Biochemist: A tyrosine on a strand of the outer-membrane lipoprotein LolB lies against the first helix of our 63-residue minibinder.

The target sequence is: MRRIAVLLAAGALLAGCATPPPAPGELVALGRVSIKRPQGNDYANFVWTWHGAESRLDLNNPLGQTLAQLTLGPNGARYRAADGRALSAADADQLLQDGLGWTVPVNGLAYWLKGEADPASPASIRNTDGVRTIEQAGWRIELSDWRARGAGQPLPRRLHLTRPDLDLRIAISEWQP

The starting binder is: SSFFKALYELNAPSFSEEDRRIIEEEIARAEKNGGKNPADVLAVLLLMAIRAARRRQEEEEQQ

A model of the two together, with the target as the first chain:
Amino acid sequence: MRRIAVLLAAGALLAGCATPPPAPGELVALGRVSIKRPQGNDYANFVWTWHGAESRLDLNNPLGQTLAQLTLGPNGARYRAADGRALSAADADQLLQDGLGWTVPVNGLAYWLKGEADPASPASIRNTDGVRTIEQAGWRIELSDWRARGAGQPLPRRLHLTRPDLDLRIAISEWQP
Amino acid sequence: SSFFKALYELNAPSFSEEDRRIIEEEIARAEKNGGKNPADVLAVLLLMAIRAARRRQEEEEQQ
Repeated sequence: MRRIAVLLAAGALLAGCATPPPAPGELVALGRVSIKRPQGNDYANFVWTWHGAESRLDLNNPLGQTLAQLTLGPNGARYRAADGRALSAADADQLLQDGLGWTVPVNGLAYWLKGEADPASPASIRNTDGVRTIEQAGWRIELSDWRARGAGQPLPRRLHLTRPDLDLRIAISEWQP
Repeated sequence: SSFFKALYELNAPSFSEEDRRIIEEEIARAEKNGGKNPADVLAVLLLMAIRAARRRQEEEEQQ
């Protein structure tokens, strides 16, 4: 014990702190999202996966049936509807020619889901009683119910996004890892 | 934007008249807000996906 404690204190902790990962690994959020409007509510379950420069959003109904799939990355966008229809080859080529303009909205959501402001535009940030409030791009984003992550930043499990006439609520049931 | 237009046209055969109005209004709001806001994009995607799927379920029940 005493010899092991000396070795651990001297070597492992210092080495671990000196070499951060060079790129983000795969991150997955599983949850439910609802959209509330004066005329009614809509909701879906989701699986959102980030791997390298690519992200994939799967929207599902409560029975697990796919409502839509969207993949965005350096090779453009792919979309598939519930009945299996997908973007035509011409539409996919056009959206690829638009370049990285598509990845910005999806990457911005990744920042908000992780409890961060999107760096693409100005934001104000407040932290009070375990609730972070971000005001950015015409939205008020309240983040709460934070999950502890060892050495990493905590991640929120509840997001409430509001603007006039629209209320989005996101409940994340699981972050992976 | 070309993104919203492509997704709208793909799903449009599955929209009722009411769905069309709701989704076109939300696209217009997203475009007026710059078209790149992540929450606007999510709202449009959610509305399109859910409304298109409901319409197909209704069509299957009528068979």

Structural biologist: That is the target's Tyr79. All structures and outcomes here are computed, with no binding measured. Swapped residues always belong to the binder, and their contact partners to LolB. Each candidate is built on and compared with the baseline, the best design so far.

Biochemist: Take L10D, N11D and A49V. In helix 1, Leu10 rests on Tyr79, Arg85 and Ala86, and Asn11 hydrogen-bonds to Tyr79. In helix 3, Ala49 meets Leu67.

Structural biologist: The calculation strongly disfavors this candidate and finds no reliable binding arrangement. Putting carboxylates against an aromatic ring may be costly, though the valine could also contribute.

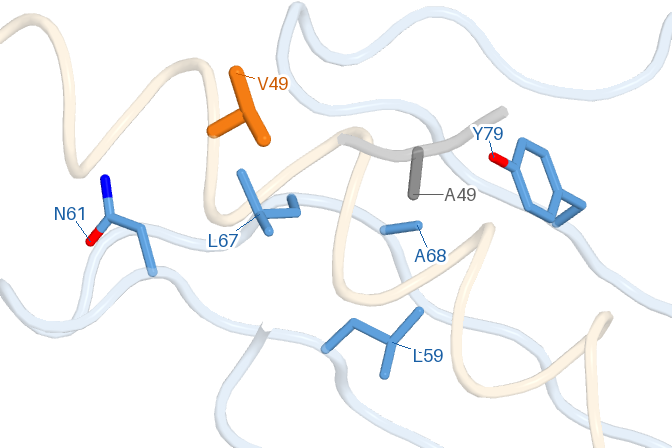
A49V on the earlier pose, with the old side chain gray, the new one orange, and target residues including Leu59, Leu67 and Tyr79 blue. Throughout, dashed lines are the polar contacts of just the one model drawn; the discussion ignores those that don't recur across predictions.

Biochemist: What about N33M with R54Y? Asn33 in helix 2 hydrogen-bonds to the Ala137 backbone, and Arg54 in helix 3 forms a salt bridge with Asp42.

Structural biologist: It comes out far behind in the prediction, its placement uncertain. Neither replacement can reproduce the original polar interaction, so either could be responsible.

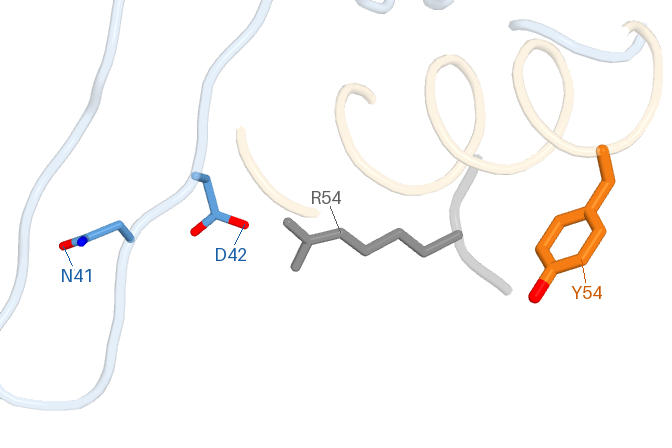
R54Y on the earlier pose, beside target Asn41 and Asp42.

Biochemist: And R29D with N37F? Arg29 in helix 2 sits near the like-charged Arg163, while loop residue Asn37 hydrogen-bonds to Trp139 and the Ala137 backbone.

Structural biologist: That is a much poorer predicted binder, with no dependable pose. Aspartate should relieve the repulsion, but losing the loop's hydrogen bonds may outweigh that.

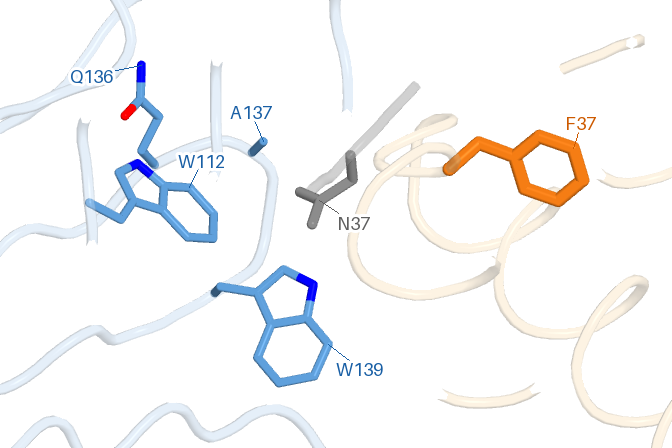
N37F on the earlier pose, near target Trp112, Ala137 and Trp139.

Biochemist: How about L10F, G35Y and A39G? Leu10 lies on the Tyr79 patch, loop residue Gly35 has no steady partner, and Ala39 in helix 3 nestles against Trp112 and Trp139.

Structural biologist: This is strongly favored by the calculation, and all three swaps enter the baseline. Phe10 keeps leucine's contacts, including a backbone hydrogen bond with Arg85, and reaches Leu87. Tyr35 only grazes Pro105, and Gly39 brushes the tryptophans. Elsewhere, binder Phe3 gains Ala77 and Phe4 gains Trp102, while Ser2 and Asn33 lose their hydrogen bonds. The ring at position 10 plausibly covers its patch better, but no swap is isolated.

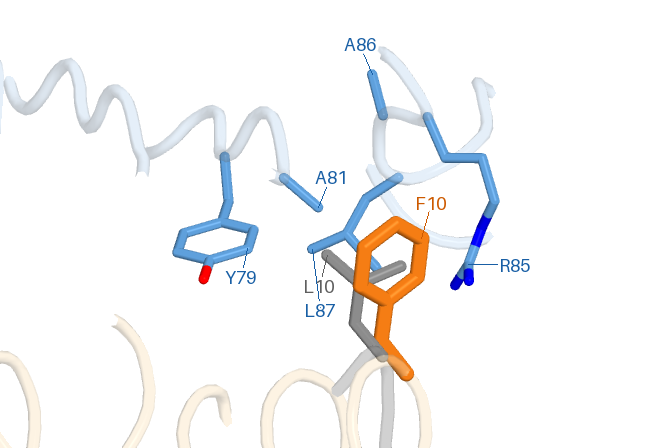
L10F among target Tyr79, Arg85, Ala86 and Leu87.

Biochemist: What do S2H and N11M do? Ser2, near the binder's amino terminus, now just brushes Asp98. Asn11 both leans on Tyr79 and hydrogen-bonds to it.

Structural biologist: The candidate is expected to be a weaker binder. His2 meets Gln94, and Met11 stays against Tyr79 without the hydrogen bond. That loss may matter, as may the loss of binder Glu26's salt bridge to target Arg37.

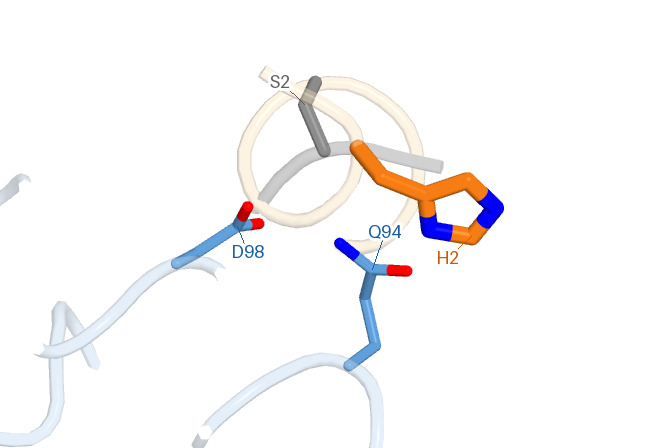
S2H beside target Gln94 and Asp98.

Biochemist: Consider F10Y, I50Y and R54D. Phe10 covers the Tyr79 patch, Ile50 in helix 3 lies across Asp42, Tyr43 and Ala44, and Arg54 pairs with Asp42.

Structural biologist: Together they are predicted to be very damaging, and no trustworthy complex emerges. Asp54 would face another negative charge, a likely penalty, and the tyrosines may crowd their sites.

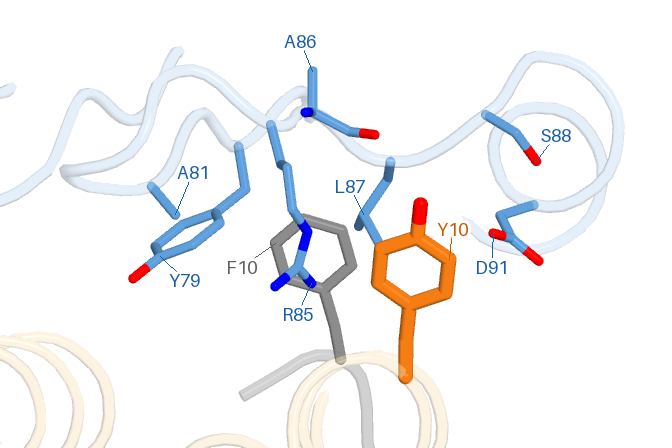
F10Y on the earlier pose, near target Tyr79, Arg85 and Leu87.

Biochemist: And F4R, L7P and A53G? In helix 1, Phe4 touches Trp102 and Leu7 touches Tyr79. Ala53 in helix 3 sits against Leu67.

Structural biologist: The prediction puts this far behind and cannot place it reliably. Proline and glycine both tend to destabilize helices, so the binder's fold may suffer along with its nonpolar contacts.

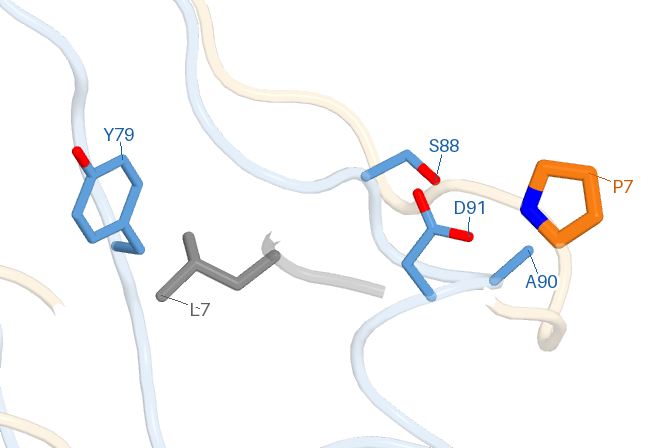
L7P on the earlier pose, near target Tyr79, Ser88 and Asp91.

Biochemist: What of F3M, G39W and V41F? Phe3 in helix 1 contacts Leu70, Ala77 and Trp102. In helix 3, Gly39 skims Leu109, Trp112 and Trp139, and Val41 meets Pro105.

Structural biologist: A much weaker binder is expected, with no settled pose. Large rings at the start of helix 3 may simply lack room.

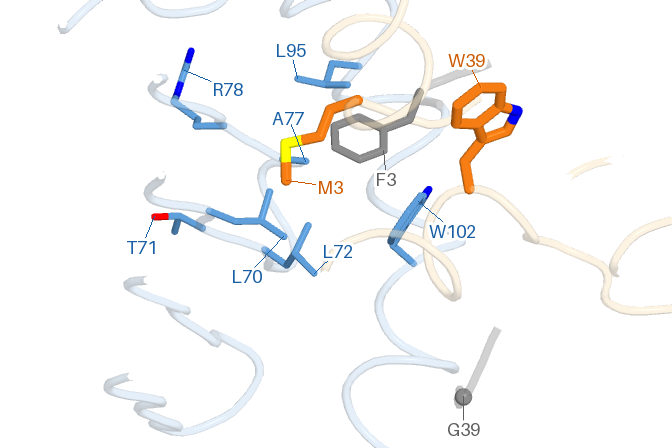
F3M and G39W on the earlier pose, with target Leu70, Ala77, Leu95 and Trp102.

Biochemist: Suppose we take F3Y and F10A, changing the rings that rest on target Ala77 and Tyr79, respectively.

Structural biologist: The calculation heavily disfavors the pair and leaves the contacts unresolved. Alanine would give up most of position 10's packing, and tyrosine may push a hydroxyl into nonpolar surroundings.

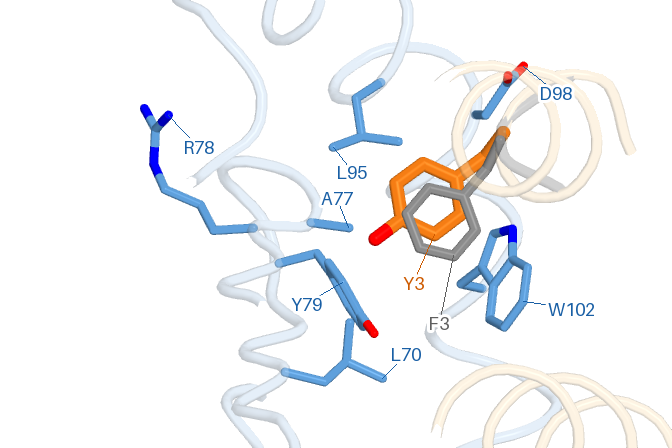
F3Y on the earlier pose, among target Leu70, Ala77 and Trp102.

Biochemist: How do E18T, N37I and L45K fare? Glu18 in helix 2 grazes Gln39, Asn37 bonds to Ala137 and Trp139, and Leu45 in helix 3 presses on Leu70.

Structural biologist: They give a far poorer predicted binder that cannot be positioned with confidence. Isoleucine's side chain cannot hydrogen-bond, and lysine would bring charge to a hydrophobic contact. Either might explain it.

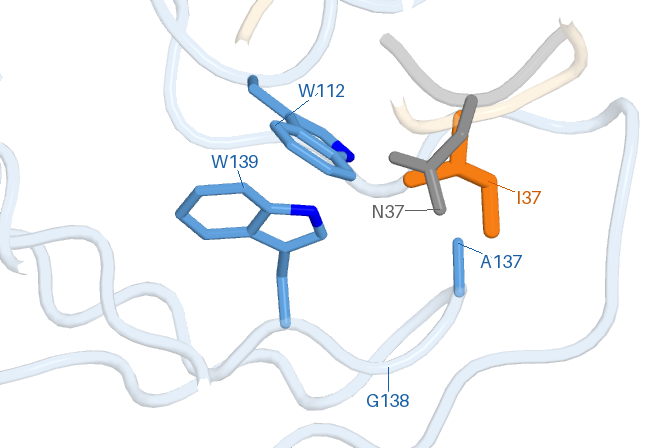
N37I on the earlier pose, beside target Trp112, Ala137 and Trp139.

Biochemist: And F3H with Y35V? Phe3 sits among Leu70, Ala77 and Trp102, whereas Tyr35 makes only glancing contact with Pro105.

Structural biologist: This comes out far behind in the prediction, without a clear binding mode. The more polar histidine may suit that pocket poorly, although valine could also reshape the binder's loop.

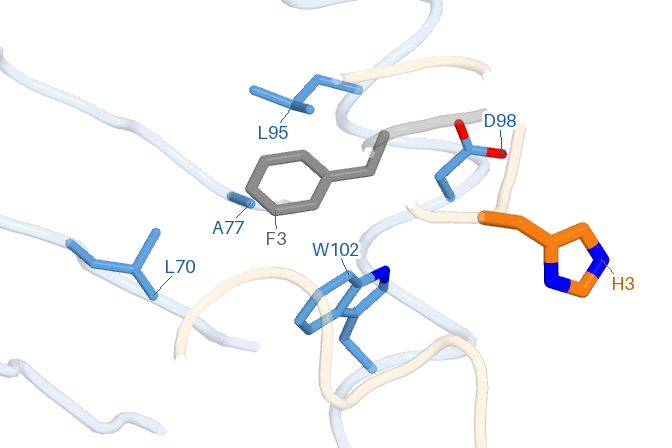
F3H on the earlier pose, near target Leu70, Ala77, Leu95 and Trp102.

Biochemist: What happens with F4Y, A49L and R51I? Phe4 leans on Trp102, Ala49 now scarcely reaches Leu59, Ala68 and Tyr79, and Arg51 in helix 3 forms a salt bridge with Asp42.

Structural biologist: The candidate is disfavored by the calculation. Tyr4 keeps Trp102, and Leu49 settles against Leu59, Leu70 and Tyr79. However, Ile51 gives up the salt bridge, and binder Leu46 loses Ile35 and Leu59. Those losses may outweigh the added packing.

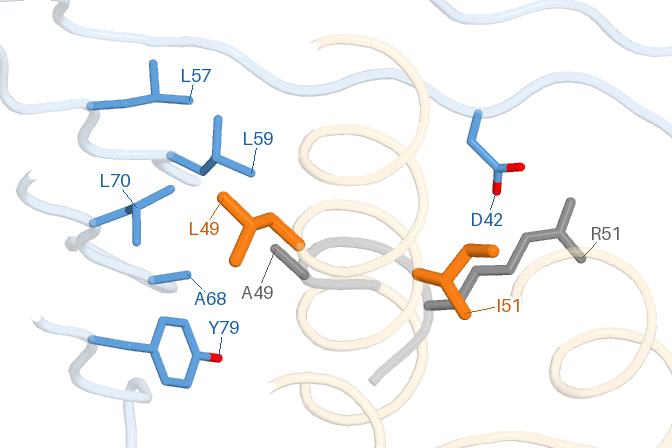
A49L and R51I with target Asp42, Leu59, Leu70 and Tyr79.

Biochemist: Then F3E and R56W? Phe3 occupies its pocket by Leu70, and Arg56, late in helix 3, lies against Asp83.

Structural biologist: They are predicted to be severely damaging, leaving no credible pose. Burying glutamate among nonpolar groups is a likely cost, but the tryptophan's share is unknown.

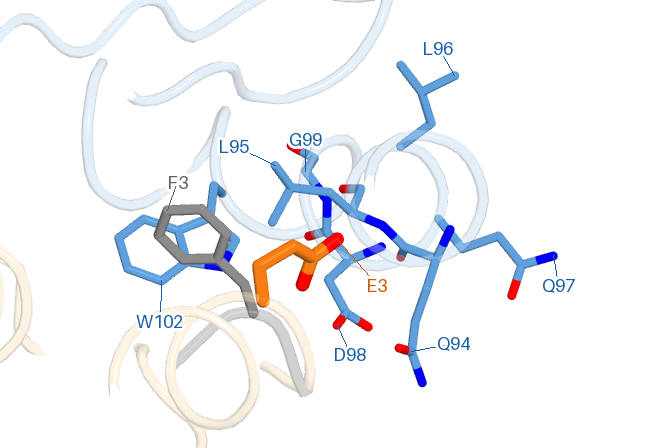
F3E on the earlier pose, near target Leu95, Asp98 and Trp102.

Biochemist: How about S1R, N11F and E26G? Terminal Ser1 brushes Asp98, Asn11 hydrogen-bonds to Tyr79, and Glu26 in helix 2 pairs with Arg37 and Arg163.

Structural biologist: This is expected to be a much weaker binder. Arg1 only skims Leu95 and Asp98, Phe11 rests on Tyr79 and Ala81, and Gly26 has no steady partner. The new packing probably cannot repay the lost salt bridges and hydrogen bond.

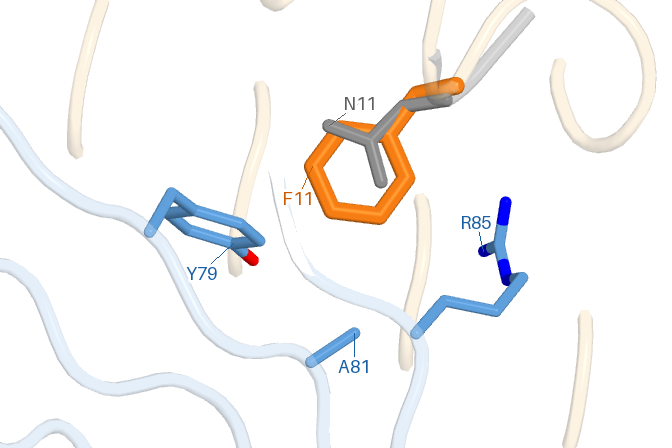
N11F beside target Tyr79, Ala81 and Arg85.

Biochemist: And E26Q, R29K and I50Q? Glu26 has those salt bridges, Arg29 lies against Arg163, and Ile50 covers Asp42, Tyr43 and Ala44.

Structural biologist: The calculation strongly disfavors them, and the interface becomes uncertain. Glutamine removes the charge at position 26 and makes position 50 polar, both plausible costs.

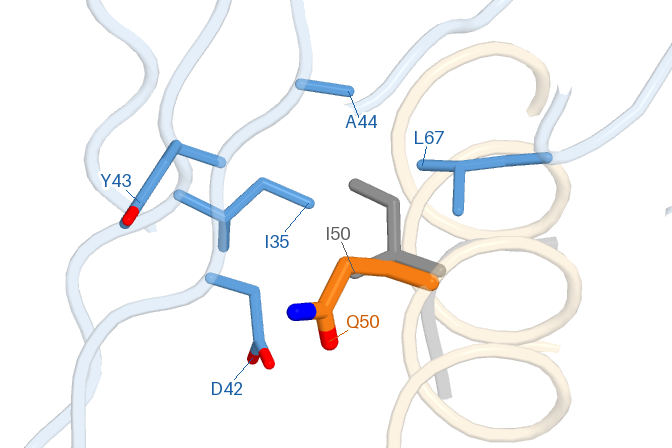
I50Q among target Ile35, Asp42, Tyr43, Ala44 and Leu67.

Biochemist: What about F4Y with R54K, where Phe4 touches Trp102 and Arg54 pairs with Asp42?

Structural biologist: They are predicted to be tolerated, about level with the baseline, which stays as it is. Tyr4 keeps the aromatic contact and Lys54 the salt bridge, though binder Leu46 loses Ile35. Preserving the ring and the charge seems sufficient.

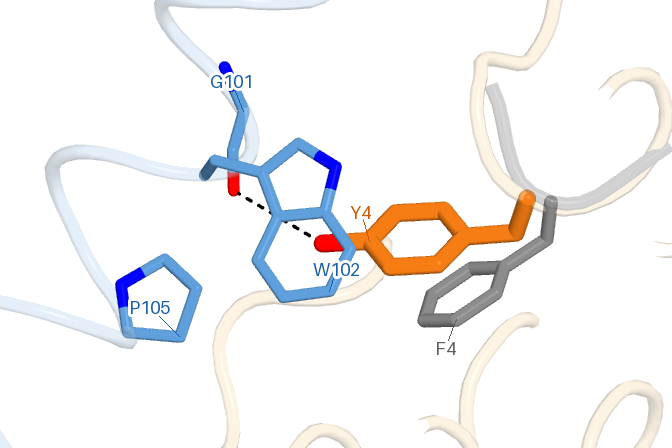
F4Y near target Gly101, Trp102 and Pro105.

Biochemist: Take A6R and A49M. Ala6 in helix 1 grazes Leu87, and Ala49 lightly touches Leu59, Ala68 and Tyr79.

Structural biologist: This candidate comes out ahead in the prediction and becomes the baseline. Arg6 forms a salt bridge with Asp91 and a hydrogen bond to Gln94. Met49 reaches among Leu57, Leu59, Ala68, Leu70 and Tyr79, while binder Phe3 and Phe4 lose Trp102. Flexible methionine may fit that hollow well. But leucine also added packing there in a disfavored candidate, and the gain could come from Arg6.

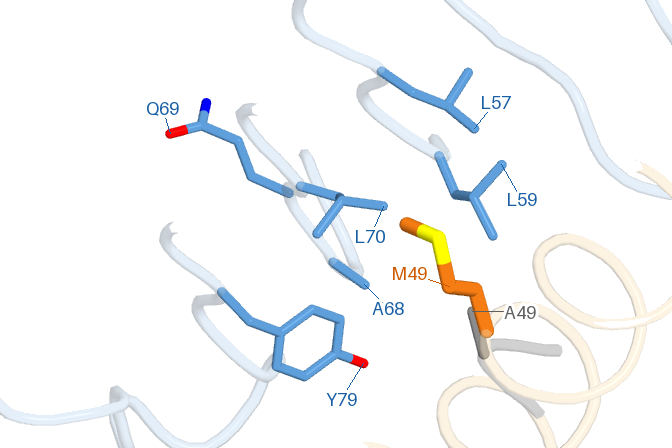
A49M among target Leu57, Leu59, Ala68, Leu70 and Tyr79.

Biochemist: And S14E, I22D and L42F? Ser14 in helix 1 brushes Arg85, Ile22 in helix 2 leans on Arg37, and Leu42 in helix 3 contacts Trp48, Leu109 and Leu168.

Structural biologist: The prediction is essentially unchanged, so these swaps are not kept. Glu14 still only brushes Arg85, Asp22 forms a salt bridge with Arg37 and touches Gln39, and Phe42 adds Ile170. Elsewhere, binder Glu25 gains a hydrogen bond to Gln39, and binder Leu47 loses Ile35. The contacts don't explain why the gains bring no advantage.

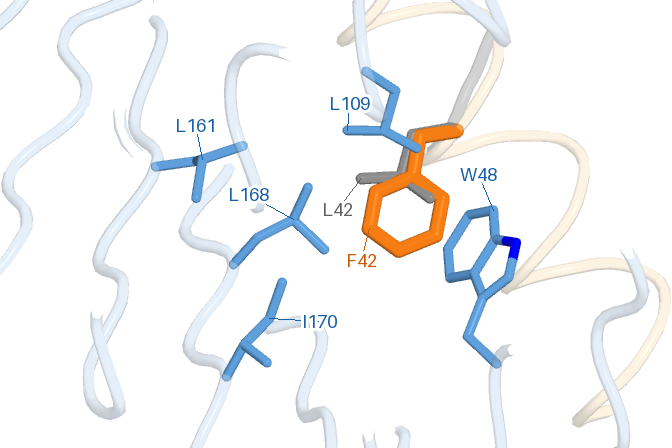
L42F among target Trp48, Leu109, Leu168 and Ile170.

Biochemist: Which design is best overall?

Structural biologist: The one carrying A6R, L10F, G35Y, A39G and A49M. It is a far better predicted binder than the start, with a confidently modelled interface.

Its sequence is: SSFFKRLYEFNAPSFSEEDRRIIEEEIARAEKNGYKNPGDVLAVLLLMMIRAARRRQEEEEQQ

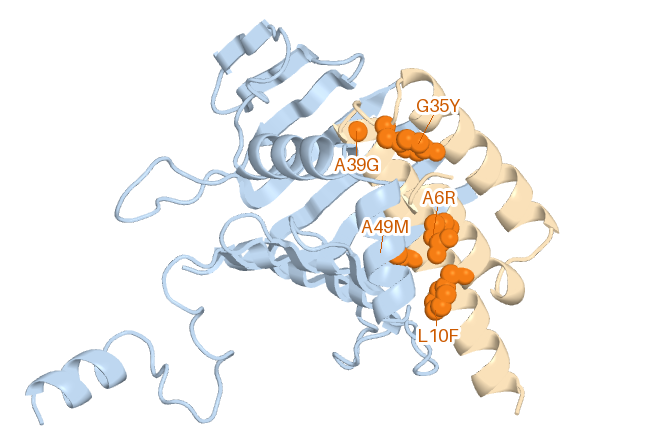
The whole final complex, with LolB pale blue, the binder pale orange, and side chains that differ from the start as orange spheres.

Biochemist: So what does this target want from a binder?

Structural biologist: The predictions favor a hydrophobic center with matched polar groups around it. On binder helix 1, that means Phe3 against target Leu72, Ala77 and Leu95, and Leu7 and Phe10 over Tyr79. On helix 3, it means nonpolar side chains at positions 38, 41, 42, 45, 46, 47 and 50, with methionine at 49 reaching the target's strand leucines.

Around them, the favored design has binder Asn37 hydrogen-bonding to Ala137 and Trp139, and acidic Glu26 and Asp40 facing target Arg163. Its positive side chains meet target aspartates: Arg6 at Asp91, Arg51 and Arg54 at Asp42, and Arg56 at Asp83. Lysine appears acceptable at 54.

The calculation disfavors candidates that put charged or polar groups into the hydrophobic contacts, remove the polar interactions at positions 26, 37, 51 or 54, crowd the start of helix 3, or put proline in helix 1. Since every candidate combines swaps, these preferences for individual positions remain inferences.